# Antibody Fv variants against an SRPBCC family protein

The target is an SRPBCC family protein from Pseudomonadota.

Target sequence: MNKSAYACLSLLCLPLLSFAHGPTPQKAKESITINAPVAKVWDTVKQFSDIAHWHPDVKQSTGDGKHESGGTRTLTLQNGGQLVEELDFYSDKDHEYSYRLKTENAQAFPVSSYSITVQVLAGDTANNSTVLMKSRFYRGDTSNTPPANLTDEAAVNAMVSFFKNGLTGLKGTVEK

Starting Fv, numbered sequentially along each chain: VH: QITLKESGPTLVKPTQTLTLTCTVSGFSLTSFEVHWIRQPPGKALEWLGVIQTNGDTVYNAAFMSRLTITKDNSKNQVVLTMNNMDPVDTATYYCARTLALLTGFHYWGQGTLVTVSS VL: DIQMTQSPSSLSASVGDRVTITCKASQDIDDDLAWYQQKPGKAPKLLIYDSSKRHTGVPDRFSGSGYGTDFTFTISSLQPEDIATYFCQQYDGDPYTFGQGTKLEIK

The predicted pose of the binder on its target:
Amino acid sequence: MNKSAYACLSLLCLPLLSFAHGPTPQKAKESITINAPVAKVWDTVKQFSDIAHWHPDVKQSTGDGKHESGGTRTLTLQNGGQLVEELDFYSDKDHEYSYRLKTENAQAFPVSSYSITVQVLAGDTANNSTVLMKSRFYRGDTSNTPPANLTDEAAVNAMVSFFKNGLTGLKGTVEK
Amino acid sequence: QITLKESGPTLVKPTQTLTLTCTVSGFSLTSFEVHWIRQPPGKALEWLGVIQTNGDTVYNAAFMSRLTITKDNSKNQVVLTMNNMDPVDTATYYCARTLALLTGFHYWGQGTLVTVSS
Amino acid sequence: DIQMTQSPSSLSASVGDRVTITCKASQDIDDDLAWYQQKPGKAPKLLIYDSSKRHTGVPDRFSGSGYGTDFTFTISSLQPEDIATYFCQQYDGDPYTFGQGTKLEIK
């Protein structure tokens, strides 16, 4: 055998340790129909610092009261962990805002670099609305070997659960 | 006023490394991601990659073996490095920012044409 | 990669005409689609995002619609300053990809 596997070793077996491509981005998108007019739903959702009033996973929320780019809130989750979030934009006219995680806290929530958009849309009739929550995010540990609680699956499960629980809580709050 | 501006060489020889700097103003690199996008003459735009607020990067798989994006938050600079340039890499290079996640690119630099030839 | 296919590749119309450009995605991208205007030697300008939302300062004559794979961009009454190349972009999945563009000319 004049050819040997060592040619593969000299060229193809070099570790390509340039892993500059990072973790895979994830998405979550959830919606709910609420049997209330857009204006009533928006009156609840538009209060950026009041999310604890309707979201069951949020124990407490405080904020600077600014409904504009740069406005902030701090969430205390039911597990006691804290997240600080900052508005990217806020449109009272369009019943929409987006915000991002200001500082990572994987112990509180196993998601990093997330941004979330909340929008209230007209439903099929004047008496119902659709509320949409969507996000793009990355897992809480962006290394190539994340622990089981900080994987892509853990991040997706946490964000989807947060959206579903929040939307259900919002529906219950607004429809009372 | 939000601005982005690309700077660096406009002529690069094949096999050389391209280094471009995007200087940003009007926002913090700790708050917003910055993307690199290129447009070969007469062709569609190609997304190259993004550097996230925490410094993590995501690259287009077609370029990731040659591509590095870094930043210096205090200098408001994002740096694109692309190794082993080839004439097919001739393009206008842009840095850009979205308004929020899951939106289009609202803010673009003016772009810089990089020509790769002997 | 998600392919974005635009139609037509070029278009000639008169001032005041209604112009329609389509973009097809190779897979479902929900409404994660933007439309851009690009004039020669200039960076792209965002017109429409989320398929149908007009960006701030964009004239009312520009509109978009669609969900899933089939998207439409419309100029309701063409103006002389609208001479440009128009293209779509998806941001549903990595890598972000762009349509090849539609060159719009005035007769």

All structures and outcomes here are computed predictions, not experimental measurements.

## Step 1: light-chain Asp50Ile + Tyr96Lys

Light-chain Asp50 forms a salt bridge with target Lys134 but sits near the like-charged target Glu96, while light-chain Tyr96 grazes target Arg136. Is predicted binding weaker or stronger with Asp50Ile + Tyr96Lys?

Neither, so the starting design stays. The isoleucine gives up both charge interactions, and the lysine puts a positive charge beside target Arg136. Relief of one repulsion may offset the costs.

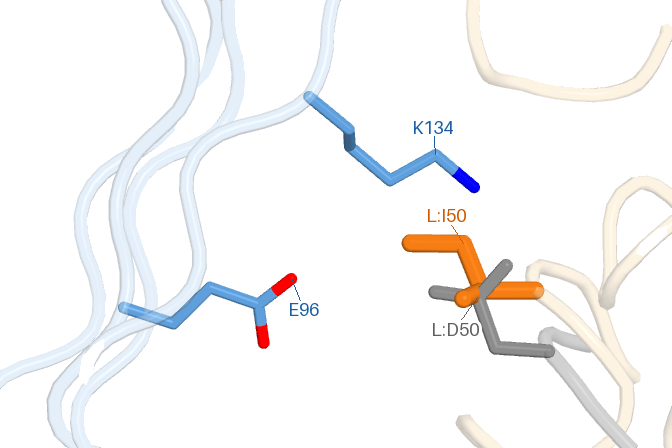
Light-chain Asp50Ile, with the old side chain in gray, the new one in orange, and target Glu96 and Lys134 in blue. In every panel, a dashed line is a polar contact in that particular model; the text goes by what most predictions agree on, which may be fewer bonds.

## Step 2: heavy-chain Val58Asn

Heavy-chain Val58, in CDR-H2, rests against target Tyr138. Does Val58Asn strengthen or weaken the modelled complex?

It strengthens it, and the mutation is carried forward. The asparagine only brushes target Pro23 and Pro25, but heavy-chain Glu33 gains a hydrogen bond to target Tyr138. Removing the valine may let that tyrosine find a polar partner.

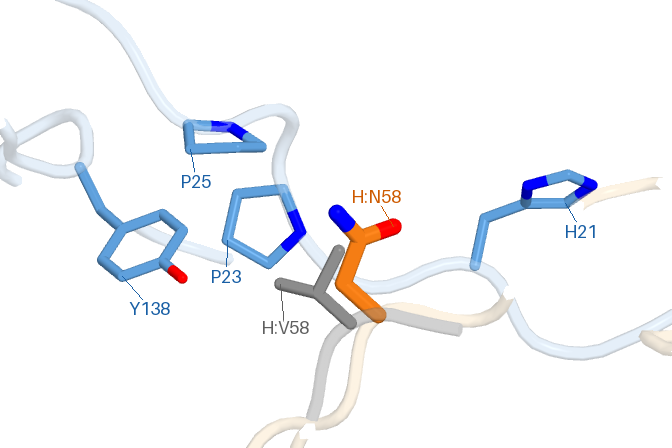
Heavy-chain Val58Asn with target His21, Pro23, Pro25 and Tyr138.

## Step 3: light-chain Asp32Trp + Asp92Glu

Light-chain Asp32 in CDR-L1 and Asp92 in CDR-L3 both form salt bridges with target Lys27. How does Asp32Trp + Asp92Glu compare with the best design so far?

It is predicted to bind about as well and is not kept. The tryptophan lies against target Lys27 and Arg136, while the glutamate retains the salt bridge and hydrogen-bonds through its backbone to that arginine. Contacts lost elsewhere, including a bridge from light-chain Asp30 to target Lys27, may cancel these gains.

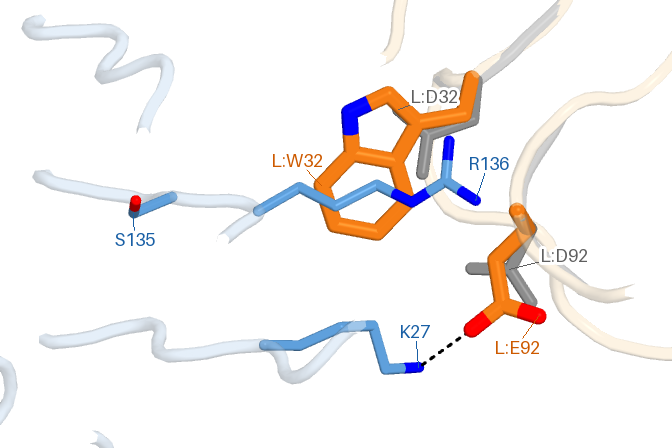
Light-chain Asp32Trp + Asp92Glu with target Lys27 and Arg136, the old binder laid onto the new pose.

## Step 4: light-chain Tyr96Glu

Light-chain Tyr96, in CDR-L3, has only slight contact with target Arg136. Does Tyr96Glu reduce binding?

No, predicted binding holds, though the mutation is not adopted. Despite its complementary charge, the glutamate finds no lasting target partner, and heavy-chain Glu33 loses its hydrogen bond to target Tyr138. The acid may be poorly placed to reach the arginine.

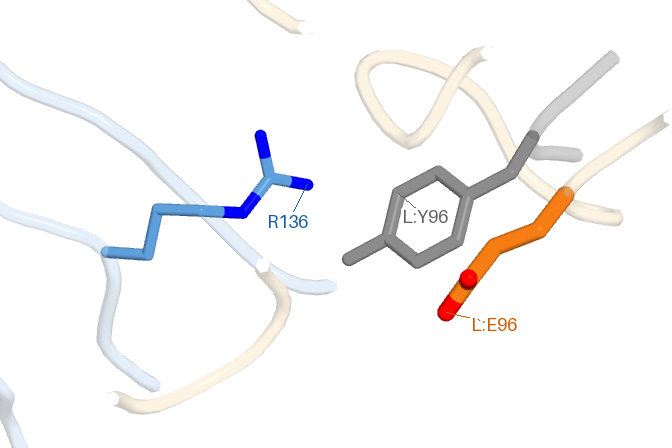
Light-chain Tyr96Glu with target Arg136.

## Step 5: heavy-chain Ala100Gly

Heavy-chain Ala100, in CDR-H3, skims target strand residues Asp88 and Ser115. Is the binder weaker or stronger with Ala100Gly?

Much stronger in the prediction, and this becomes the best design so far. The glycine skims the same residues, so local contacts do not explain the gain. Elsewhere, heavy-chain Glu33 settles against target Tyr138, heavy-chain Gln52 hydrogen-bonds to the target Pro23 backbone, and heavy-chain Asp56 meets target Gly22, while heavy-chain Ser31 loses a backbone hydrogen bond to target Arg100. Glycine's small size and backbone freedom may let the heavy chain seat better.

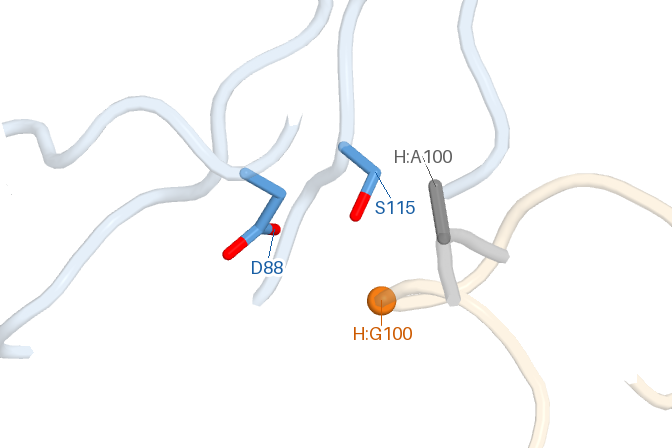
Heavy-chain Ala100Gly with target Asp88 and Ser115, the old binder laid onto the new pose.

## Step 6: heavy-chain Tyr59Asn

Heavy-chain Tyr59, in CDR-H2, leans on His21 in a target loop. How does the Tyr59Asn variant bind compared with the best design so far?

About equally in the model, so the tyrosine stays. The asparagine makes no consistent contact with the target, which suggests that the ring's packing contributes little.

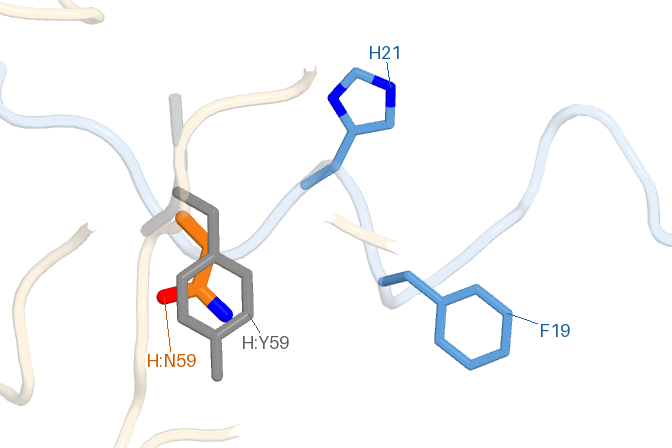
Heavy-chain Tyr59Asn with target Phe19 and His21.

## Step 7: heavy-chain Leu102Thr

Heavy-chain Leu102, in CDR-H3, lies across target strand residues Ser115, Ile116, Ser135 and Arg136. Does Leu102Thr reduce binding?

No, computed binding holds, but with no gain the leucine remains. The smaller, more polar threonine contacts only target Ser115, so the leucine's wider reach appears dispensable.

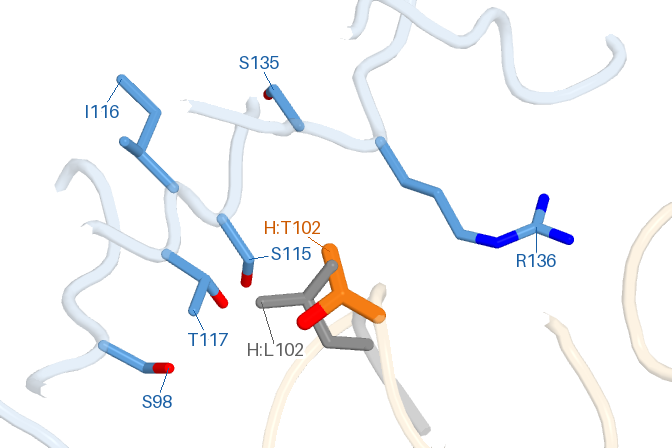
Heavy-chain Leu102Thr with target Ser115, Ile116, Ser135 and Arg136.

## Step 8: heavy-chain Gln52Leu

Heavy-chain Gln52, in CDR-H2, hydrogen-bonds to the target Pro23 backbone and rests on target Tyr138. Does Gln52Leu strengthen or weaken the predicted complex?

It does neither and is set aside. Leucine keeps the tyrosine contact, but its side chain cannot hydrogen-bond. Heavy-chain Asn58 takes over the bond to target Pro23 as neighbouring contacts rearrange, which may compensate.

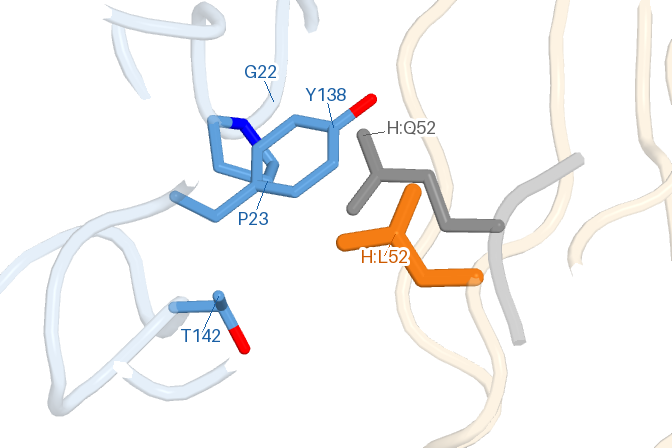
Heavy-chain Gln52Leu with target Gly22, Pro23, Tyr138 and Thr142.

## Step 9: heavy-chain Ser31Asp + light-chain Asp94Leu

Heavy-chain Ser31 in CDR-H1 just reaches target Arg100, and light-chain Asp94 in CDR-L3 grazes target Thr24. Is binding weaker or stronger with Ser31Asp + Asp94Leu?

It is predicted to be stronger, and both mutations are carried forward. The new aspartate forms salt bridges with target Arg100 and Lys102, and the leucine sits against target Pro25, although heavy-chain Asn54 loses a hydrogen bond to target Thr142. Charge pairing and nonpolar packing could both help, but neither mutation is tested alone.

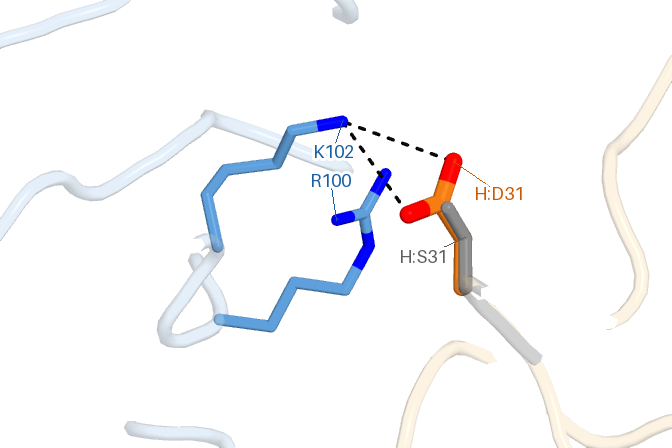
Heavy-chain Ser31Asp with target Arg100 and Lys102.

## Step 10: heavy-chain Gln52Leu

In the updated design, heavy-chain Gln52 touches target Pro23 and Tyr138 and still hydrogen-bonds to the proline's backbone. How does Gln52Leu compare with the best design so far?

Its expected binding is about the same, so the glutamine stays. Leucine retains only the tyrosine contact, and neighbouring contacts with target Gly22 are lost. New hydrogen bonds, from heavy-chain Asn54 to target Thr142 and heavy-chain Asn58 to the target His21 backbone, may make up the difference.

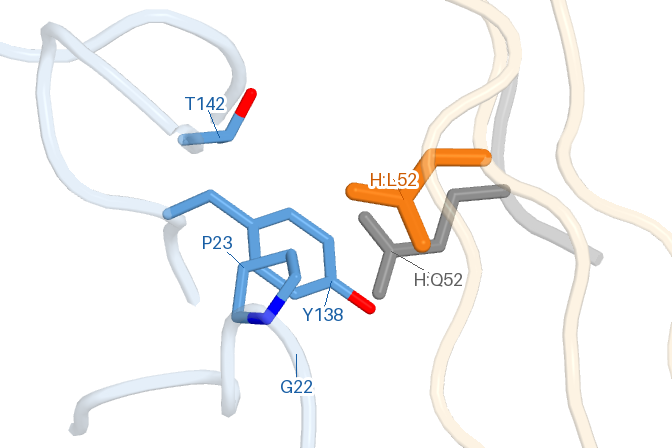
Heavy-chain Gln52Leu beside target Gly22, Pro23, Tyr138 and Thr142.

## Step 11: heavy-chain Tyr59Phe

Heavy-chain Tyr59 now only brushes target His21. Does removing its hydroxyl with Tyr59Phe reduce binding?

No, modelled binding holds, and the best design so far is unchanged. The phenylalanine makes fuller contact with the histidine, but as in step 6, that contact seems to matter little.

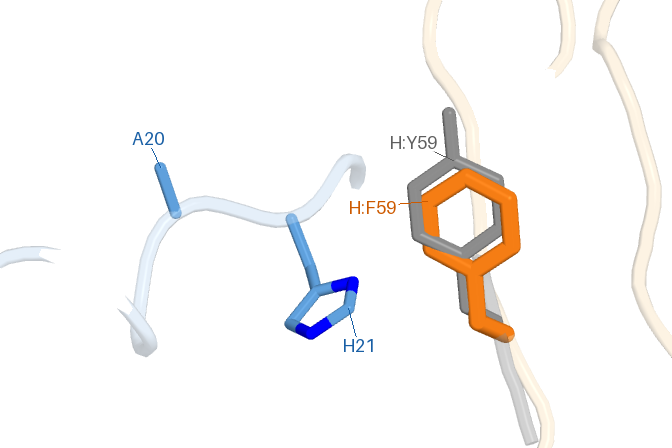
Heavy-chain Tyr59Phe with target Ala20 and His21.

## Step 12: heavy-chain Leu102Gln + light-chain Asp30Glu

Heavy-chain Leu102 rests on target Ser115, while light-chain Asp30 in CDR-L1 hardly reaches target Lys27. Does Leu102Gln + Asp30Glu strengthen or weaken the complex?

It is predicted to do neither, and the pair is dropped. The glutamine hydrogen-bonds to target Thr117, and the longer glutamate forms salt bridges with target Lys27 and Lys29. However, light-chain Lys53 comes close to target Lys134. That repulsion, or the cost of stripping water from polar groups, may absorb the benefit.

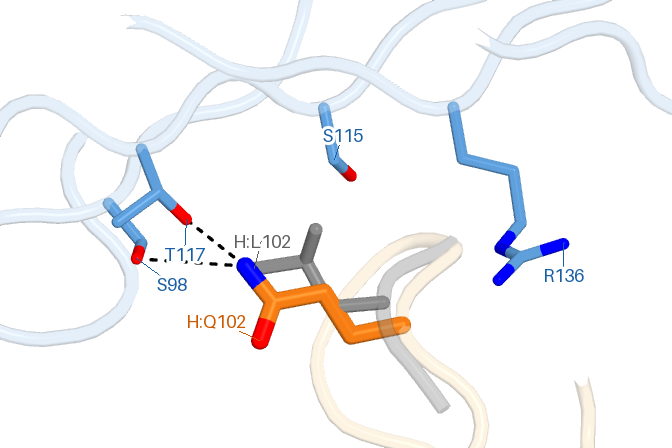
Heavy-chain Leu102Gln with target Ser98, Ser115, Thr117 and Arg136.

## Step 13: heavy-chain Tyr59Phe + Leu102Ile

Heavy-chain Tyr59 lightly touches target His21, and heavy-chain Leu102 sits against target Ser115. Is predicted binding weaker or stronger with Tyr59Phe + Leu102Ile?

Neither, so both original residues stay. The phenylalanine has no persistent target contact here, while the isoleucine fills the leucine's role. Heavy-chain Asn54 regains its hydrogen bond to target Thr142, but these conservative mutations probably change too little to matter.

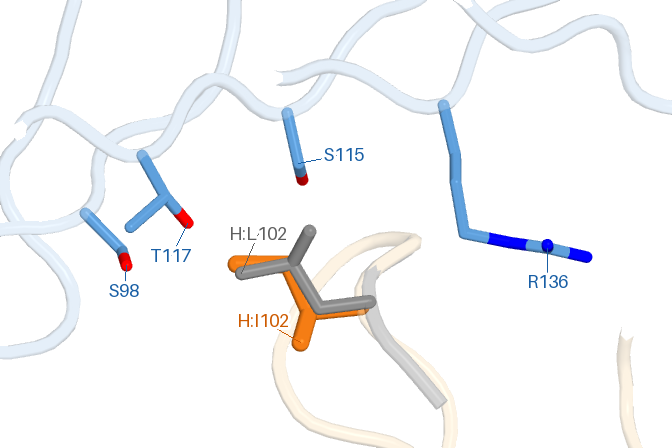
Heavy-chain Leu102Ile with target Ser98, Ser115, Thr117 and Arg136.

## Step 14: light-chain Asp32Gln + Tyr49Trp

Light-chain Asp32 forms a salt bridge with target Lys27, and light-chain framework residue Tyr49 grazes target Glu96. How does Asp32Gln + Tyr49Trp compare with the best design so far?

It is computed to bind about as tightly and is not kept. The glutamine trades the salt bridge for a hydrogen bond to target Arg136, and the larger tryptophan lies against target Phe89. Heavy-chain Glu33 loses its hold on target Tyr138, among other shifts, so gains and losses may balance.

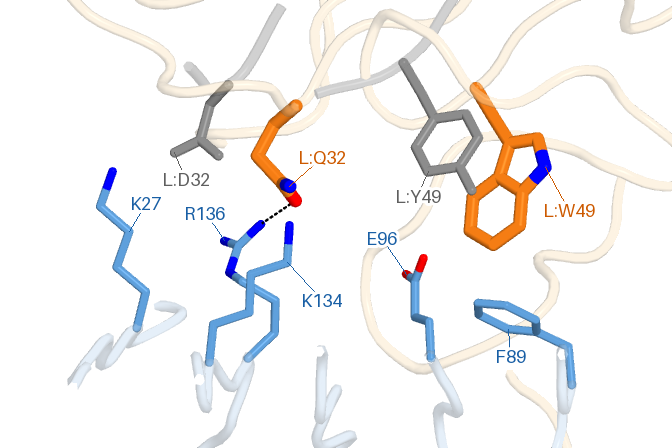
Light-chain Asp32Gln + Tyr49Trp with target Lys27, Phe89, Glu96 and Arg136.

## Which design ranks highest?

The step 9 design does, with predicted binding far better than the start and a confidently modelled interface. It carries heavy-chain Ser31Asp + Val58Asn + Ala100Gly and light-chain Asp94Leu.

Its sequence: VH: QITLKESGPTLVKPTQTLTLTCTVSGFSLTDFEVHWIRQPPGKALEWLGVIQTNGDTNYNAAFMSRLTITKDNSKNQVVLTMNNMDPVDTATYYCARTLGLLTGFHYWGQGTLVTVSS VL: DIQMTQSPSSLSASVGDRVTITCKASQDIDDDLAWYQQKPGKAPKLLIYDSSKRHTGVPDRFSGSGYGTDFTFTISSLQPEDIATYFCQQYDGLPYTFGQGTKLEIK

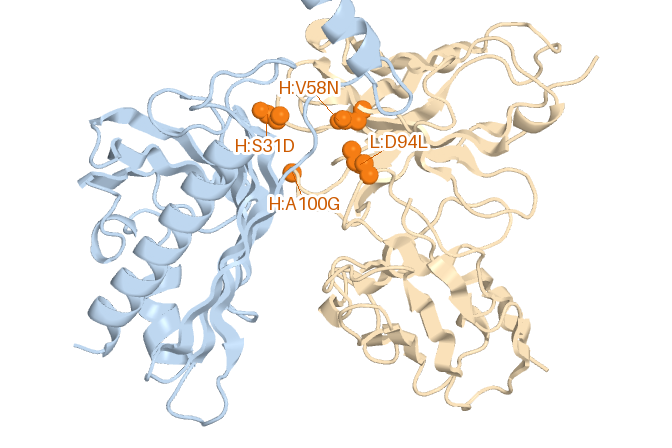
The whole final complex, with the target in pale blue, the binder in pale orange and side chains that differ from the start as orange spheres.

## What does this target want from a binder?

The predictions most clearly favor glycine over alanine at heavy-chain position 100. They also favor asparagine over valine at heavy-chain 58, where the amide ultimately hydrogen-bonds to the backbone of target Gly22 and Pro23. An acid at heavy-chain 31, facing target Arg100 and Lys102, is favored jointly with a nonpolar side chain at light-chain 94, facing target Pro25.

In the modelled interface, heavy-chain Leu101 lies against target Ser113, Tyr114, Arg136 and Tyr138, and heavy-chain Glu33 hydrogen-bonds to target Tyr138. Light-chain Asp31, Asp32, Asp50 and Asp92 pair with a patch formed by target Lys27, Lys29 and Lys134, while light-chain Lys53 pairs with target Glu96. This suggests keeping a hydrophobic CDR-H3 anchor amid complementary charges, although the anchor is never varied and some of the acids can be replaced in paired mutations.

No step is predicted to weaken binding clearly, so the main thing to avoid is adding bulk or charge merely to gain a contact. The mutations tried at heavy-chain 52, 59 and 102 and light-chain 30, 32, 49, 50, 92 and 96 bring no net gain. The predictions favor side chains that suit their immediate neighbours while letting the other loops stay well seated.